Side-chain replacements in a nanobody against cytidine deaminase

The target was cytidine deaminase from Oceanispirochaeta sp. M1.

Target sequence: MNMEELMEKARAAAEFSYSPYSKFRVGAALLCKNGEVITGTNIENRSFGLTVCAERNALGTALGKGITEFEALAVSCPDADYAVSPCGACRQVISEFTTDDFPISFQGDKGEVVNRTMSELFPDNALNELKD

Starting nanobody, numbered sequentially like the target: QVQLVESGGGLVQPGGSLRLSCAASGSVSSIAMMGWYRQAPGEQRESVASMGRRGSADYADSVKGRFTISRDNAKNTVALQMNSLKPEDTAVYYCHAIDIDDFILSDYWGQGTQVTVSS

Here is the predicted structure of the unmutated complex.
């Protein structure tokens, strides 16, 4: 499965977004090493600081199903006409379960698929020395 | 266990119209997206149009303003109205559906229907 295909699946996941206040849908597609694609959506709250990101919901769902090994992640924001990449908190959380070369895709400024590795998104991860 | 059956392909003159239909059947749970892809000889399969369960539509730039996608969630059907057809629209058109059940995503493909726009 290529990253353009995984982005299309993330786009489909956004159909289940809970975003009644901003109308800003976010979908995530997490490709697992067992071949399954686990989805997540943003869960918007009236207090916007309590909103939960799609990528963290996908990860939590996968972990709740006993899946701990992942191949790739895609994040889609169909309502944006600008680049949308994972936030800093999501980069930290995702880095807990991924290697430096883990592929992550998101939307660029012109709606193109932007491909990055975990280390490119989070290059100075101070907490890496806690990993074996 | 989802089957997709397309209909409506055929031969038309440039400037003509066709309407493709696709019905999903089998063990259908929650179809998030339905849409159409196409593949011309010697080319990679490309997205043409898709529609989410809430009715938002996405179109390839090459078909915007000419093609209209529609969807009936109750019948799990999708249709593509293709107007102002050009020879470059000649391809096999595939119905595509993305189902999400218990947060696990699966996708399904039809067998394809030929659209030929004669020059």
């Amino acid at each position: 499965m290529n990253m353009e295909e995984l982005m299309e699946k993330a786009r489909a996941a956004a159909e289940f977004s809970y975003s009644p206040y901003s109308k800003f849908r976010v979908g995530a597609a997490l490709l697992c090493k067992n071949g399954e694609v686990i989805t997540g959506t943003n869960i918007e709250n009236r207090s916007f600081g309590l909103t939960v990101c799609a990528e963290r919901n996908a990860l939590g769902t996968a972990l709740g199903k006993g899946i701990t090994e992942f191949e790739a992640l895609a994040v889609s924001c169909p309502d944006a006409d600008y680049a949308v990449s994972p936030c800093g908190a999501c980069r930290q959380v995702i880095s807990e379960f991924t290697t430096d070369d883990f592929p992550i895709s998101f939307q660029g400024d012109k709606g193109e698929v932007v491909n990055r590795t975990m280390s490119e998104l989070f290059p100075d991860n101070a907490l890496n020395e806690l990993k074996d | 266990q989802v089957q997709l059956v397309e209909s409506g392909g055929g031969l038309v003159q440039p400037g003509g119209s066709l309407r493709l239909s696709c019905a999903a059947s089998g063990s259908v749970s929650s179809i998030a997206m339905m849409g159409w892809y196409r593949q011309a000889p010697g080319e990679q399969r490309e997205s043409v149009a898709s529609m989410g369960r809430r009715g938002s539509a996405d179109y390839a730039d090459s078909v915007k303003g000419r093609f209209t996608i529609s969807r009936d969630n109750a019948k799990n059907t999708v249709a593509l109205q293709m107007n102002s057809l050009k020879p470059e629209d000649t391809a096999v058109y595939y119905c595509h559906a993305i189902d999400i059940d218990d947060f696990i995503l699966s996708d399904y493909w039809g067998q394809g229907t030929q659209v030929t726009v004669s020059s």

All structures and changes in binding described here were predicted by computation, and none was checked experimentally.

R54Y/S56N, in CDR2 of the starting template, was predicted to weaken binding. The binder's R54 had hydrogen-bonded to the backbone of target S17, and its S56 to target R11. Y54 only grazed target E15, and N56 lay at the fringe of target R11 and R25. The lost hydrogen bonds probably mattered, though neither replacement could be blamed individually.

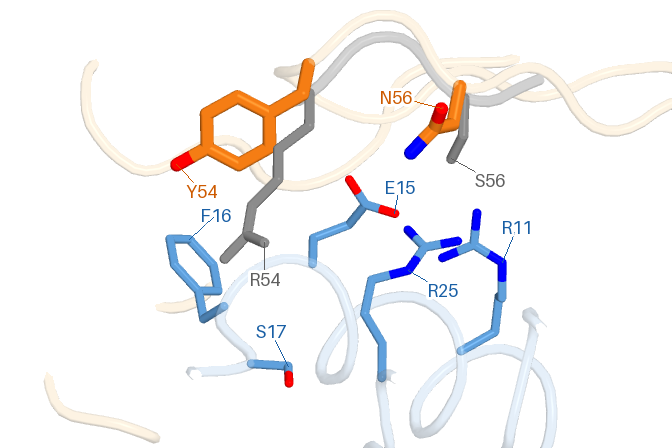
R54Y/S56N is shown with target R11, E15, F16, S17 and R25, with old side chains gray, new ones orange and target residues blue. The close-ups each come from a single predicted structure, whose polar contacts are dashed; the text goes by what most predictions agree on, which may be fewer bonds.

I100W/F103Y, in CDR3, was strongly disfavored by the calculation. In the template, I100 rested against target helix residues A13 and F16, while F103 hydrogen-bonded through its backbone to target T39 and leaned on target T61. The variant could not be placed reliably, so its contacts were unknown. Either enlarged side chain may have crowded the site.

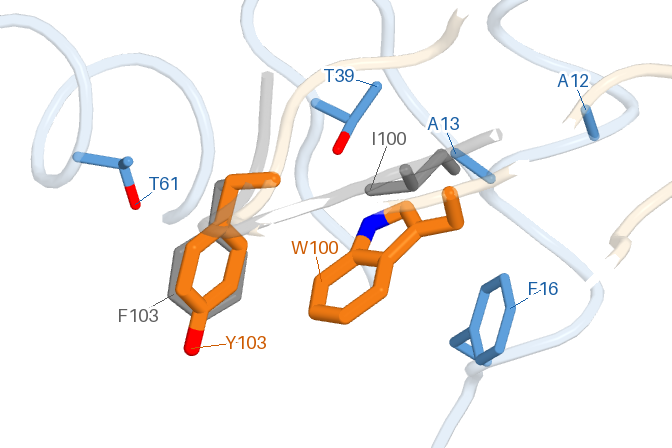
I100W/F103Y is shown with target A12, A13, F16, T39 and T61.

With G52F/L105F, predicted affinity decreased. In CDR2, G52 had hardly reached target E15, whereas F52 covered target R11, A12 and E15, and binder M33 lost its contacts with those same residues. In CDR3, L105 had lain against target K9, V37 and T39. F105 kept the backbone hydrogen bond to V37, but its packing moved from that residue toward target A12 and A13. The rings apparently displaced existing packing as they made their own.

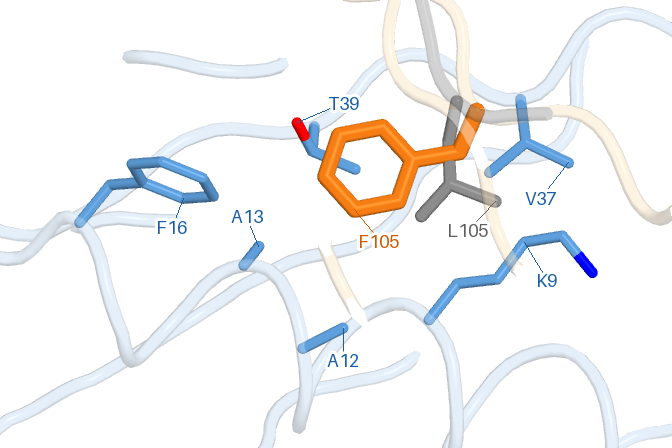
L105F is shown with target K9, A12, A13, F16, V37 and T39.

D58Y, in CDR2, left predicted affinity about the same and was not kept. The aspartate's salt bridge with target R11 gave way to tyrosine packing against target R11 and P78. Binder R45 gained a salt bridge to target E5, and I98 and I100 gained helix contacts, while the binder's M33 lost touch with target E15 and its S56 stopped bonding to R11. Gains and losses seemed to cancel, suggesting that the salt bridge was replaceable.

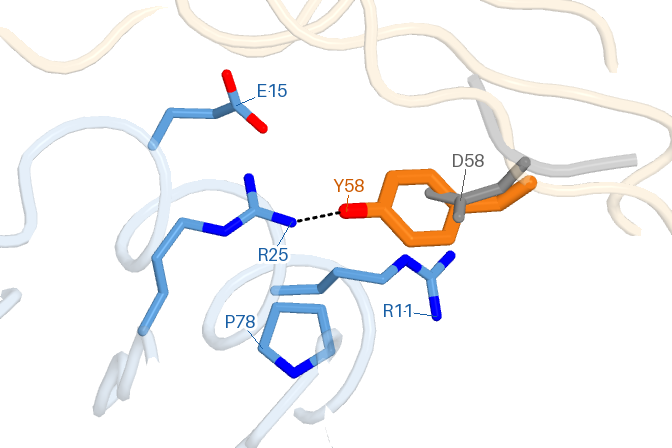
D58Y is shown with target R11, E15, R25 and P78.

L105F alone was predicted to bind much more weakly. No dependable model showed what became of the leucine's contacts with target K9, V37 and T39. A rigid ring may fit poorly in this space between helix and strand. Why the penalty had been smaller alongside G52F was unclear.

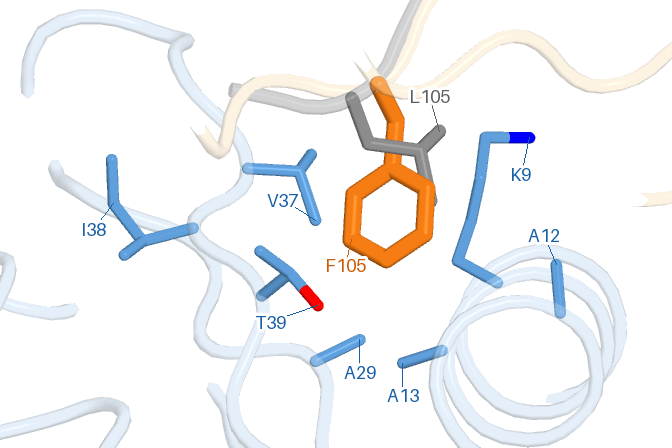
L105F is shown with target K9, A12, A13, A29, V37, I38 and T39.

R53K, in CDR2, made no appreciable difference to predicted binding, and the template was retained. Lysine preserved the backbone hydrogen bond to target E15 but lost the arginine's contact with target F16. Binder R54 gained a bond to the backbone of target A14, and binder I100 reached target T39. The main chain at position 53 may have mattered more than the choice of basic side chain.

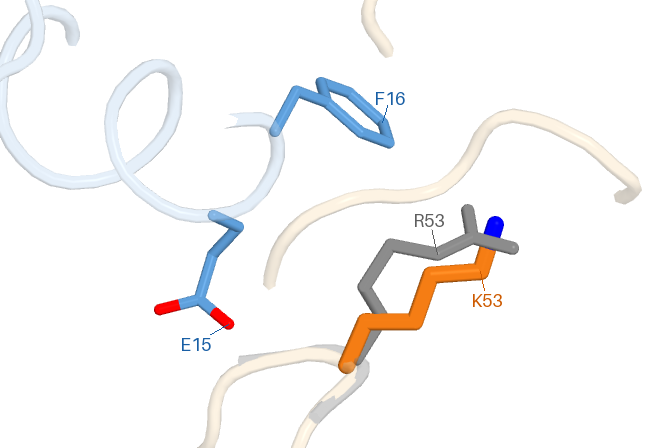
R53K is shown with target E15 and F16.

A32L/F103Y was expected to reduce affinity sharply. A32, in CDR1, had set its methyl group against target A12 and F16, and F103 had engaged target T39 and T61. The binding geometry of the variant was too uncertain to interpret. Both variants containing F103Y had now fared badly, but each also enlarged a residue facing target F16, so the hydroxyl's role remained unresolved.

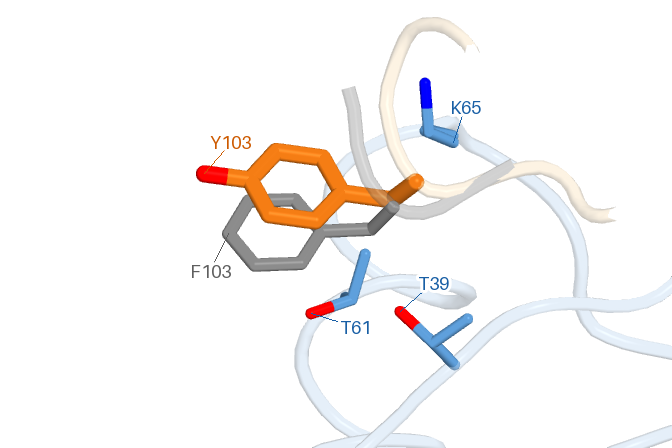
F103Y is shown with target T39, T61 and K65.

The calculation disfavored A32K/M33Y. These CDR1 neighbors had together covered target R11, A12, E15 and F16, and the variant yielded no trustworthy arrangement on the target. A long, charged lysine and a broad tyrosine may have been hard to accommodate so close to the helix.

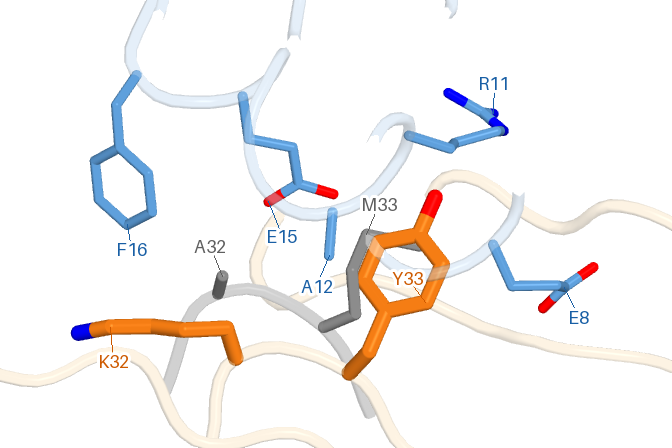
A32K/M33Y is shown with target E8, R11, A12, E15 and F16.

For L105Y, predicted affinity decreased steeply. As with phenylalanine alone, the complex could not be modelled with confidence. A polar hydroxyl did not rescue the ring, which suggested that bulk was the difficulty where leucine had met target K9, V37 and T39.

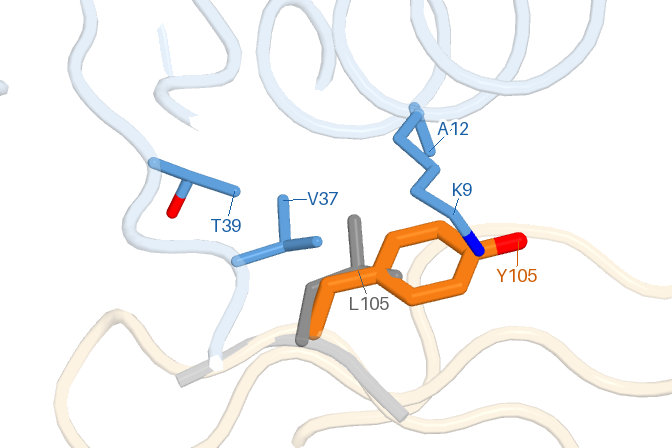
L105Y is shown with target K9, A12, V37 and T39.

I100F/L105F was predicted to weaken binding greatly. It put rings in place of the CDR3 aliphatic residues facing target A13 and F16 and target K9, V37 and T39, and its position on the target was uncertain. Since L105F alone had been very costly, little could be learned about F100.

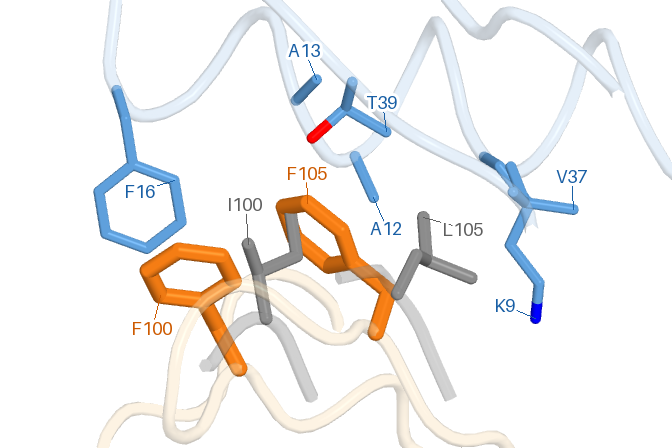
I100F/L105F is shown with target K9, A12, A13, F16, V37 and T39.

I100P was heavily disfavored by the calculation, again without a reliable model. Proline shortens the side chain, removes the amide hydrogen and restricts the backbone. It may have sacrificed the isoleucine's packing against target A13 and F16, distorted CDR3, or both.

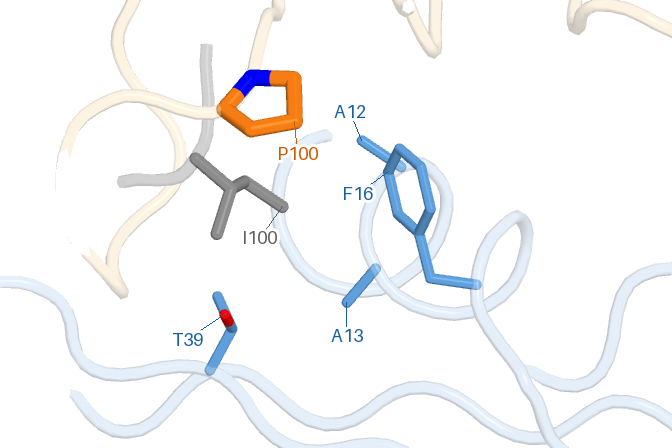
I100P is shown with target A12, A13, F16 and T39.

L105A was predicted to bind far more tightly and became the template. Alanine gave up the leucine's contact with target T39, but still touched target K9 and V37 and kept the backbone hydrogen bond to V37. Binder I98 newly reached target E8, and binder I100 reached target A12. Together with the aromatic variants, this suggested that even leucine had been too large, and that removing bulk let CDR3 settle against the target.

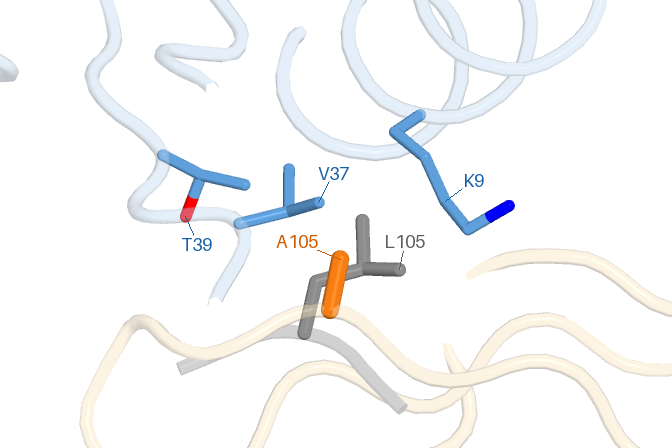
L105A is shown with target K9, V37 and T39.

D58S/D107F, made on the L105A template, was expected to reduce affinity. It removed the salt bridges from D58 to target R11 and from D107, in CDR3, to target K9. S58 scarcely reached R11, while F107 lay across target E5, E8 and K9. Binder S50 gained a hydrogen bond to R11, but binder S56 lost its bonds to target R11 and R25, and binder M33 left target E15. The new ring contacts apparently did not repay the lost polar ones, although the two replacements were not separated.

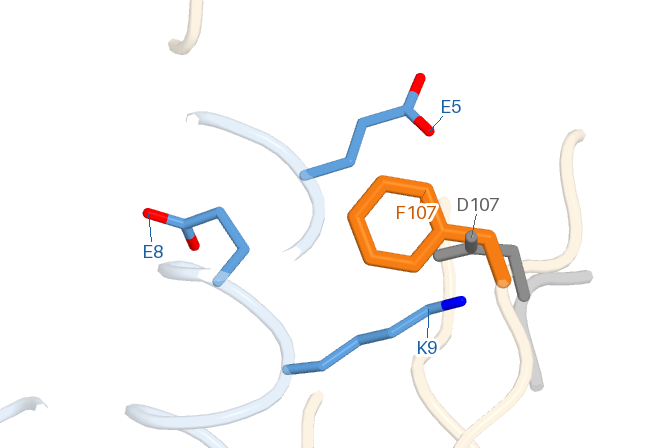
D107F is shown with target E5, E8 and K9.

A32V/R54Y was also predicted to bind more weakly than the template. V32 added target E15 to the alanine's contacts with target A12 and F16. R54 had hydrogen-bonded to the backbone of E15 in this template, whereas Y54 merely rested against that residue. Binder R53 and M33 lost their E15 contacts, and the hydrogen bond to target R11 passed from binder S56 to S50. Both R54Y variants had lost a bond to the target backbone, a plausible but unisolated cause.

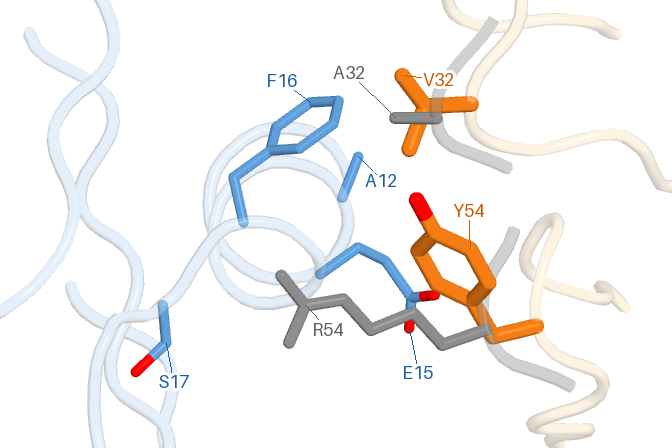
A32V/R54Y is shown with target A12, E15, F16 and S17.

A32G/D58Y was predicted to strengthen binding and was carried forward. Without the alanine's methyl group, G32 only brushed target A12, E15 and F16, and Y58 again traded the salt bridge for packing on target R11. The binder's framework residues Y37 and S47 gained contacts with target E8, and its R54 settled against target E15, though the contacts of binder M33 with E15 and S56 with R11 were lost. Extra room at position 32 may have allowed a better seating. However, D58Y had been neutral only on the earlier template, so glycine could not be given sole credit.

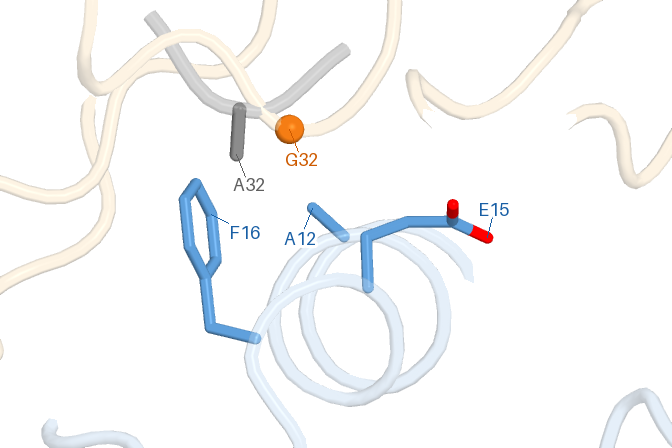
A32G is shown with target A12, E15 and F16.

The best design overall was A32G/D58Y/L105A, which had a confidently modelled interface and was predicted to bind far more tightly than the starting nanobody.

Final sequence: QVQLVESGGGLVQPGGSLRLSCAASGSVSSIGMMGWYRQAPGEQRESVASMGRRGSAYYADSVKGRFTISRDNAKNTVALQMNSLKPEDTAVYYCHAIDIDDFIASDYWGQGTQVTVSS

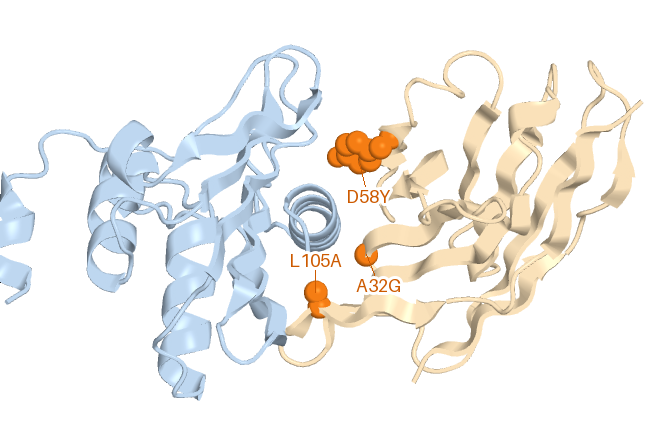
The final complex is shown with the target pale blue, the binder pale orange and the side chains that differ from the start as orange spheres.

The predictions favored a binder that lay close along the target helix from E8 to F16 while bonding through its CDR3 backbone to the target strand at V37 and T39. The clearest preference was for a small side chain, alanine, at binder position 105. Glycine at 32 was favored together with tyrosine at 58, and target R11 accepted either an aromatic or an acidic partner from position 58. Binder M33, I98 and I100 supplied nonpolar packing on the helix, and F103 did so at target T61.

Polar contacts completed the modelled interface: binder R54 with the target backbone at A14, E15 and S17, binder S56 with target E15 and R25, and binder Y37 and S47 with target E8. The acidic D102 and D107 of the binder paired with target K65 and K9, respectively, and position 53 tolerated arginine or lysine. The calculations argued most directly against aromatic rings at 105 and proline at 100. On the weaker evidence of paired replacements, they also discouraged added bulk at 32, 33, 52 and 100, tyrosine at 54 or 103, and giving up both salt bridges at 58 and 107.